Biochemist: Which surface of the flagellar basal body rod protein FlgB, from a Planctomycetota bacterium, does this nanobody cover?

The target sequence: MNISLTAADNITEVLSKILEFTERRRALITQNIMNVNTPGYEPKDMDVTEFADLMAQAISEHIYSQRLLLCDGKHVHFGREGSFETTSLIDERAAELLATDSREYLRYQTAKLSENLLNSHVAAGLLDRREMRDAPPRYF

The starting nanobody: QVQLQESGGGLVQAGGSLRLSCAASGNISSIFAMGWYRQAPGKEREFVAGIIILLTLYADSVKGRFTISRDNAKNTVYLQMNSLKPEDTAVYYCAARDVLTDEDYWGQGTQVTVSS

Backbone model:
Amino acid sequence: MNISLTAADNITEVLSKILEFTERRRALITQNIMNVNTPGYEPKDMDVTEFADLMAQAISEHIYSQRLLLCDGKHVHFGREGSFETTSLIDERAAELLATDSREYLRYQTAKLSENLLNSHVAAGLLDRREMRDAPPRYF
Amino acid sequence: QVQLQESGGGLVQAGGSLRLSCAASGNISSIFAMGWYRQAPGKEREFVAGIIILLTLYADSVKGRFTISRDNAKNTVYLQMNSLKPEDTAVYYCAARDVLTDEDYWGQGTQVTVSS
Repeated sequence: MNISLTAADNITEVLSKILEFTERRRALITQNIMNVNTPGYEPKDMDVTEFADLMAQAISEHIYSQRLLLCDGKHVHFGREGSFETTSLIDERAAELLATDSREYLRYQTAKLSENLLNSHVAAGLLDRREMRDAPPRYF
Repeated sequence: QVQLQESGGGLVQAGGSLRLSCAASGNISSIFAMGWYRQAPGKEREFVAGIIILLTLYADSVKGRFTISRDNAKNTVYLQMNSLKPEDTAVYYCAARDVLTDEDYWGQGTQVTVSS
């Protein structure tokens, strides 16, 4: 029996969604950096504010209802059984920087990438620790 | 274990601002959530604000006035309190929740007094 089917552990679900979101965002930011010299490139990002608000709403509802109810937004769609989907957006600030000051563009993208990687790393580490508390004893 | 050290409380006029800090030390690698609670005399302790990685949560009574943030390099969480009201007068407690045990750690509290 797959233990993941008992995802009644809302903390695991919160950490998993954070990890999925940050992994997808990493791909977009990495692509933005790699295309600094690509003519006509339009840099993109994800709606971090919408994701954070939807997750915060779900967590607040868990406090009162003991259920983590993930609601869809305009650019963030929570699915059943891990079918998480996102829609990317043109990052207008990044597009302006790319056109006028490529050094500041790279500093902006690198700062976002660093913050996103830290969030991903923390989420992954906490998720691993949470799952290990339910693991069988190690042999050695 | 985890130690939480609060600072930044004090006396302030209504409409003023304060910034609370909570530094975490010890075995903090399992802490997934940090935040602030408050307790006014004769009232129950109530949630104020919390942070989980990039997620921030606020009680309705403080939304738009208070901002929670985190400095990961210092393992410190901040509560910027703006537009303070006499109703915000309370002892403010920093709290942290362990992802392994679901136990809470608490600071000793810091008094915030907002005079009219």

Structural biologist: A largely hydrophobic, helical face with arginines along one edge. The binder's CDR2 lies against target I18, F51 and V122, while CDR1 and CDR3 reach target R129, R130 and R133. Numbering is sequential along each chain. All structures and binding effects here are computed, not measured.

Biochemist: How does the opening round, I52→L/I53→L/L54→I in the binder's CDR2, fare?

Structural biologist: It is far less likely to bind, by the model. Binder I53 originally rests against target I18 and V122, and binder L54 against I18 and F51. The variant has no reliable pose. Shape may matter as well as hydrophobicity, but no single replacement can be blamed.

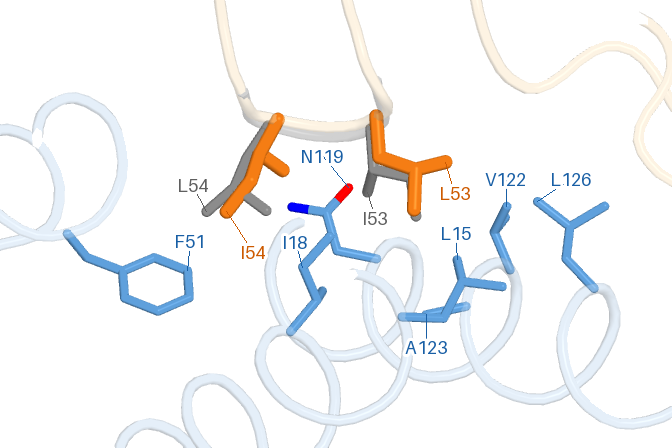
I53→L and L54→I near target I18, F51 and V122, with old side chains gray, new ones orange and target residues blue. These views use one predicted model apiece and draw its polar contacts as dashes; the description keeps to bonds found in a majority of the models.

Biochemist: And I31→T in CDR1?

Structural biologist: That is expected to reduce affinity sharply. The isoleucine only grazes target L126, and the variant cannot be placed confidently. So slight a contact doesn't explain the loss.

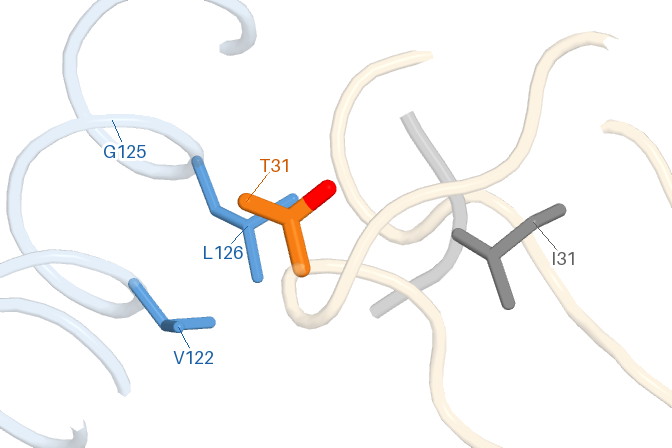
I31→T near target V122 and L126, with the variant overlaid on the earlier pose.

Biochemist: What about its neighbor, F32→D?

Structural biologist: By the model, binding becomes much less likely. The phenylalanine leans on target I11, whereas the aspartate variant finds no convincing pose. Burying a charge against hydrocarbon is probably costly.

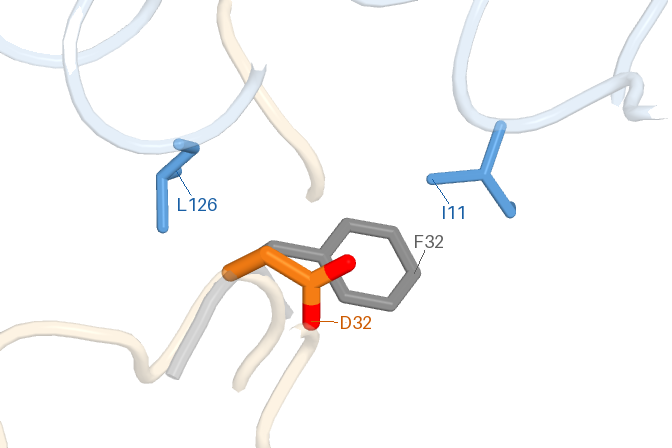
F32→D near target I11 and L126, with the variant overlaid on the earlier pose.

Biochemist: What does I53→L/L55→W do in CDR2?

Structural biologist: It is expected to enhance affinity and becomes the current lead. Binder L55 touches target I18, A52 and M55. In a shifted pose, tryptophan spreads across I18, F21, T22, V48, F51, A52 and N119, and hydrogen-bonds to E115. Binder L53 retains target I18 and V122. A broad ring with a hydrogen-bond donor plausibly suits this polar-edged hydrophobic patch, though the replacements come together.

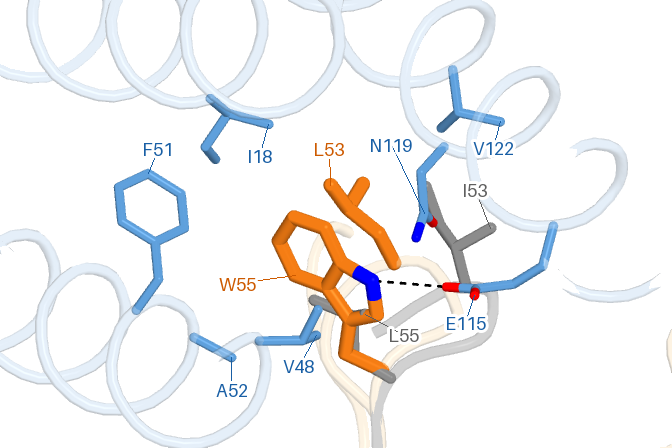
L55→W and I53→L near target I18, F51 and E115, with the old binder overlaid on the new pose.

Biochemist: And S30→D/V99→D/D102→Y, spanning CDR1 and CDR3?

Structural biologist: Against the current lead, a large reduction in affinity is expected. Binder S30 has little contact, but V99 nestles against target I11, I59 and L126, and D102 forms a salt bridge with target R130. No dependable pose emerges, perhaps because a hydrophobic contact turns charged while a paired charge disappears.

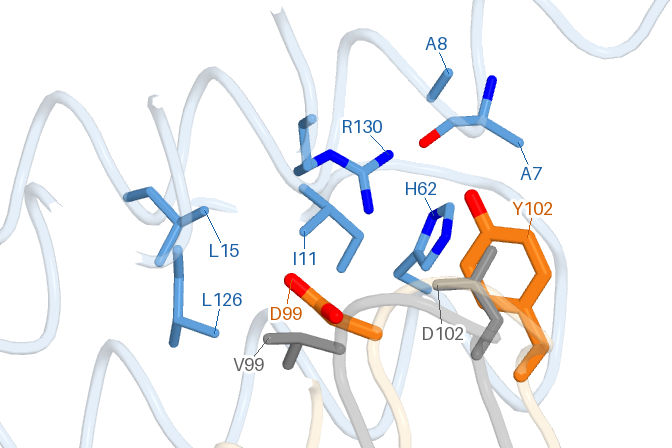
D102→Y and V99→D near target I11, H62, L126 and R130.

Biochemist: How about S29→P in CDR1?

Structural biologist: Expected affinity is essentially unchanged, so the current lead stays. Serine hydrogen-bonds to target R129 through both side chain and backbone. Proline keeps only the backbone bond, suggesting the hydroxyl is dispensable.

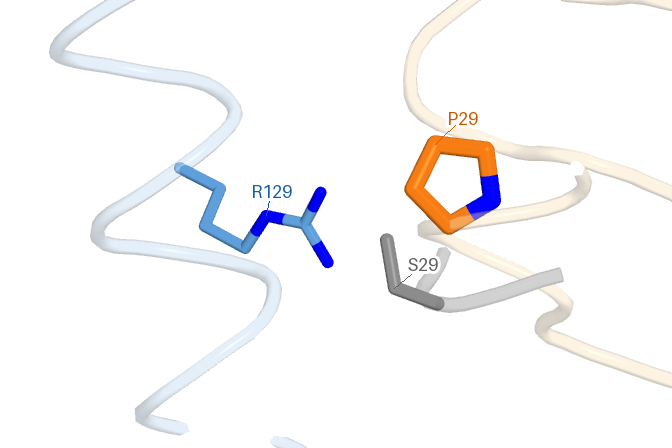
S29→P beside target R129.

Biochemist: What comes of W55→L/R97→E/L100→V?

Structural biologist: The model makes it far less likely to bind. In the current lead, W55 covers its broad patch, while in CDR3 R97 hydrogen-bonds to target S60 and L100 lies along target R129 and R133. The variant's placement is uncertain; shrinking two side chains and reversing a charge could each contribute.

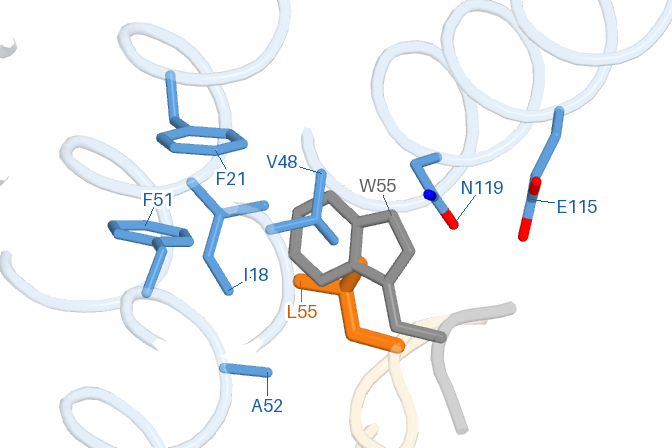
W55→L near target I18, F21, F51 and E115.

Biochemist: And L53→Y on its own?

Structural biologist: It is expected to reduce affinity greatly. Leucine fits against target I18 and V122, while tyrosine yields no trustworthy pose. The site probably lacks room for the ring and its hydroxyl.

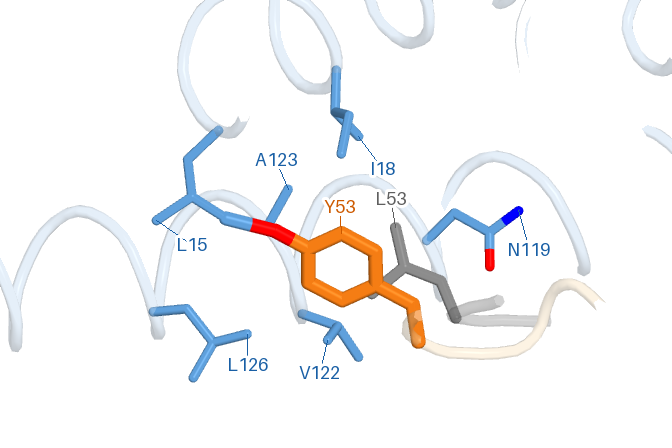
L53→Y near target I18, N119 and V122.

Biochemist: What happens with L100→D/D102→F in CDR3?

Structural biologist: This pair is much less likely to bind, by the model. Binder D100 gains salt bridges to target R129 and R133, and F102 meets target I11, I59 and I63. However, the salt bridge from binder 102 to R130 goes, and binder F32 loses target L15 and I18. Attractive new contacts apparently fail to repay those losses.

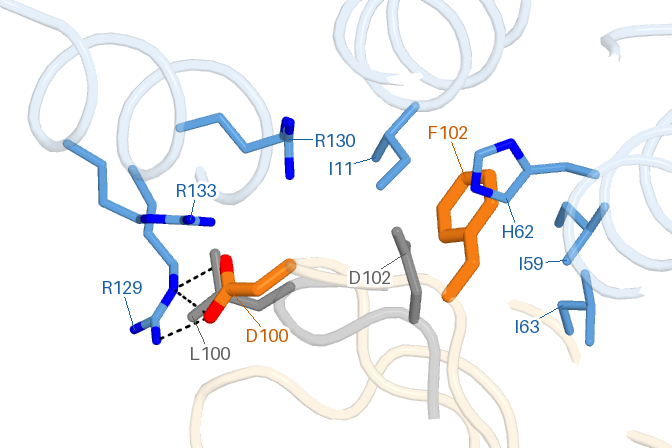
D102→F and L100→D near target I59, R129, R130 and R133.

Biochemist: And W55→L/L100→I/D104→E?

Structural biologist: Expected affinity falls steeply, with no credible pose. The current lead has L100 against target R129 and R133, and D104 against target I63. Both those replacements are chemically mild, making the lost tryptophan a suspect, though it isn't isolated.

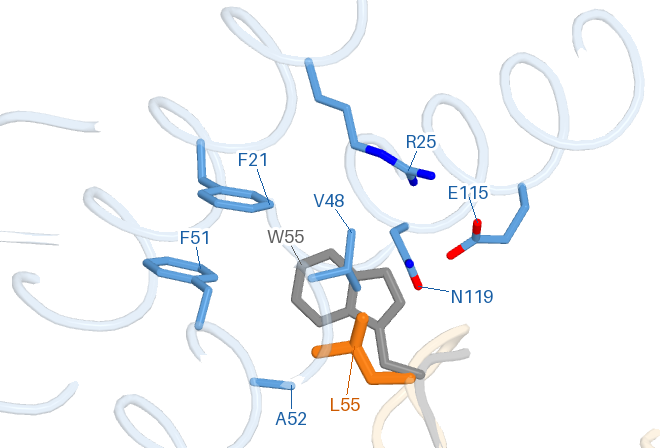
W55→L near target F21, F51 and E115, with the variant overlaid on the earlier pose.

Biochemist: Where does S30→P/R97→L/V99→D land?

Structural biologist: Far less likely to bind, by the model. Binder P30 meets target L126 and R129, L97 trades target S60 and I63 for I11, and D99 forms a salt bridge with R130. But binder 99 loses target I11 and I59, and the hydrogen bonds of binder S29 and W55 vanish. Both aspartate variants at 99 fare badly, hinting that it needs a hydrophobic residue.

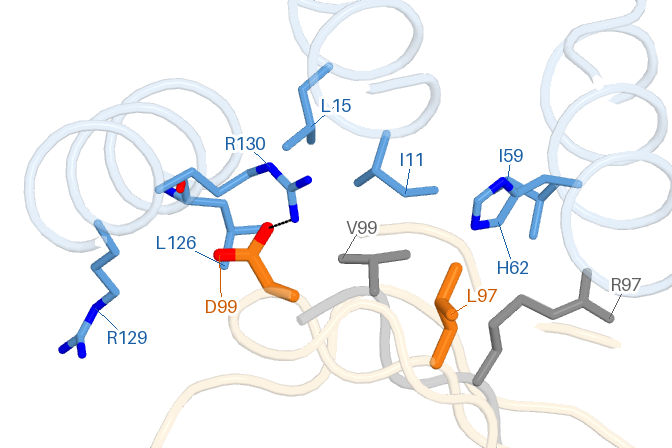
V99→D and R97→L near target I11, I59, L126 and R130.

Biochemist: What about S30→G/L53→S/L57→N?

Structural biologist: It is expected to reduce affinity. Binder G30 remains marginal. S53 exchanges packing on target I18 and V122 for a hydrogen bond to N119, and N57 hydrogen-bonds to target D53 but leaves T49 and A52. The polar bonds probably don't compensate for the lost packing.

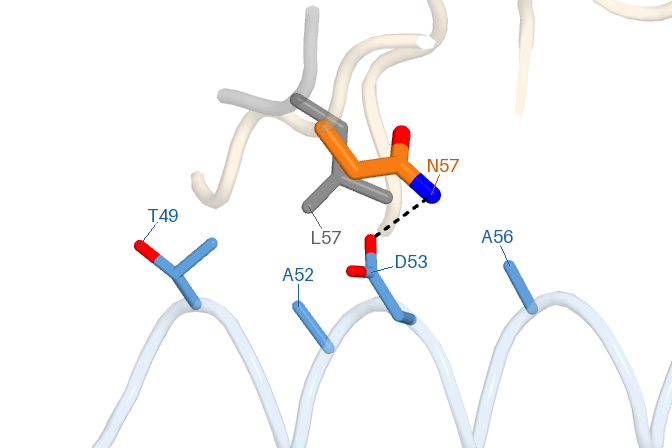
L57→N near target T49, A52 and D53.

Biochemist: And S30→N/L54→F/W55→L?

Structural biologist: Binding is less likely, by the model. Binder N30 gains a hydrogen bond to target R129, but the pose shifts. F54 moves toward target I18, V48 and F51, losing the backbone bond that L54 makes to N119, while L55 lacks tryptophan's contacts with F21, T22 and E115.

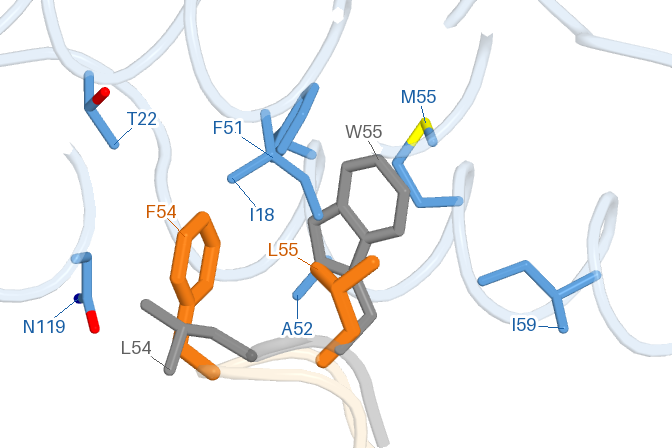
W55→L and L54→F near target I18, F51 and N119, with the old binder overlaid on the new pose.

Biochemist: What does L54→F do alone?

Structural biologist: It is more likely to bind, by the model, and becomes the current lead. Like leucine, phenylalanine touches target L118 and N119 and keeps the backbone bond, but it exchanges E115 for V122. The ring plausibly covers this hydrophobic surface better. The previous round's loss therefore seems to depend on the accompanying replacements.

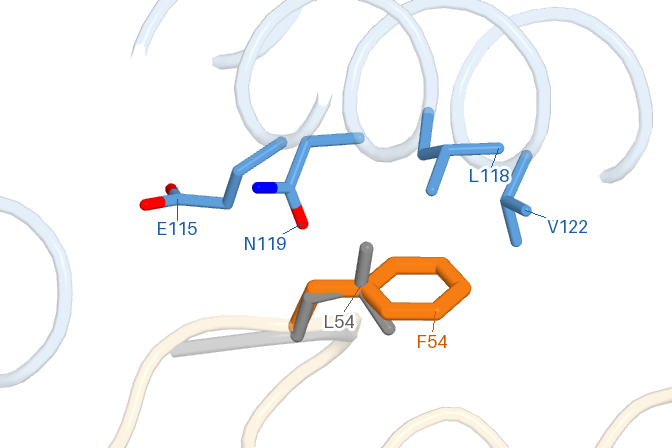
L54→F near target E115, L118, N119 and V122.

Biochemist: And F32→L/L57→V/R97→Y?

Structural biologist: These are expected to enhance affinity and are carried forward. Binder L32 keeps target L15 and I59 while swapping I18 for L126, and V57 swaps target T49 for A56. Y97 gives up arginine's bond to target S60, touches I11, I59 and I63, and hydrogen-bonds to R130. Tyrosine may suit this border between hydrophobic and charged surface, but the credit is shared.

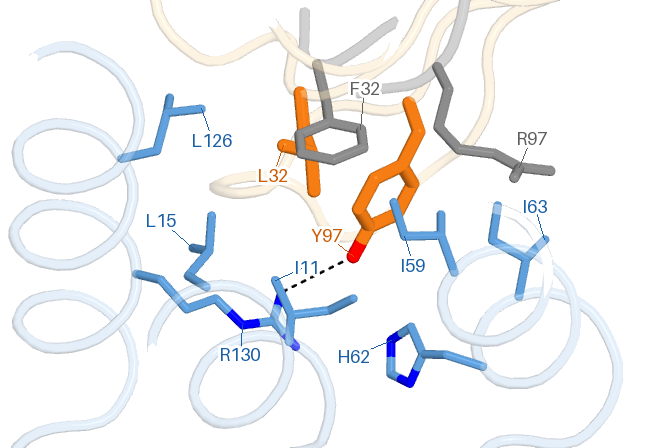
R97→Y and F32→L near target I11, L15, I59 and R130.

Biochemist: Which design is best overall?

Structural biologist: That one, carrying F32→L/I53→L/L54→F/W55→L's reverse at 55, namely L55→W, together with L57→V/R97→Y. By the model it is far more likely to bind than the start, and its interface is confidently predicted.

Its sequence: QVQLQESGGGLVQAGGSLRLSCAASGNISSILAMGWYRQAPGKEREFVAGIILFWTVYADSVKGRFTISRDNAKNTVYLQMNSLKPEDTAVYYCAAYDVLTDEDYWGQGTQVTVSS

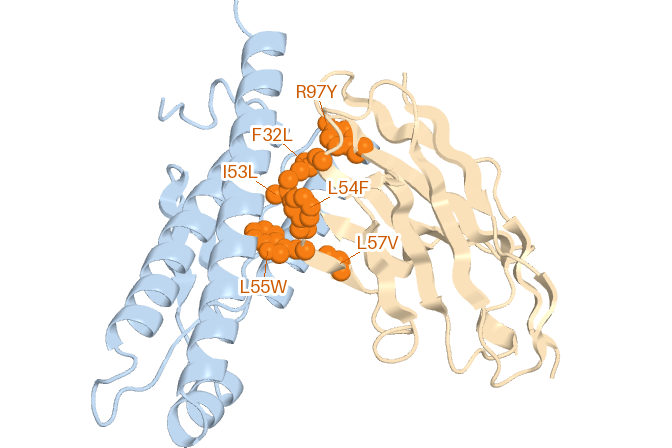
The final complex, with the target pale blue, the binder pale orange and side chains that differ from the start as orange spheres.

Biochemist: So what does this target want from a binder?

Structural biologist: The predictions favor a hydrophobic CDR2: an aliphatic residue at binder 53 against target I18 and V122, phenylalanine at 54 against L118 and V122, and tryptophan at 55 reaching F21, F51 and E115. They also favor hydrophobic residues at binder 32, 57 and 99. Toward the target's arginines, the best design offers Y97 and D102 to R130, and L100 along R129 and R133.

They disfavor threonine at binder 31, aspartate at 32 and tyrosine at 53. Less certainly, since those replacements come in groups, they argue against losing binder W55 or D102, or trading hydrophobic packing for new polar bonds.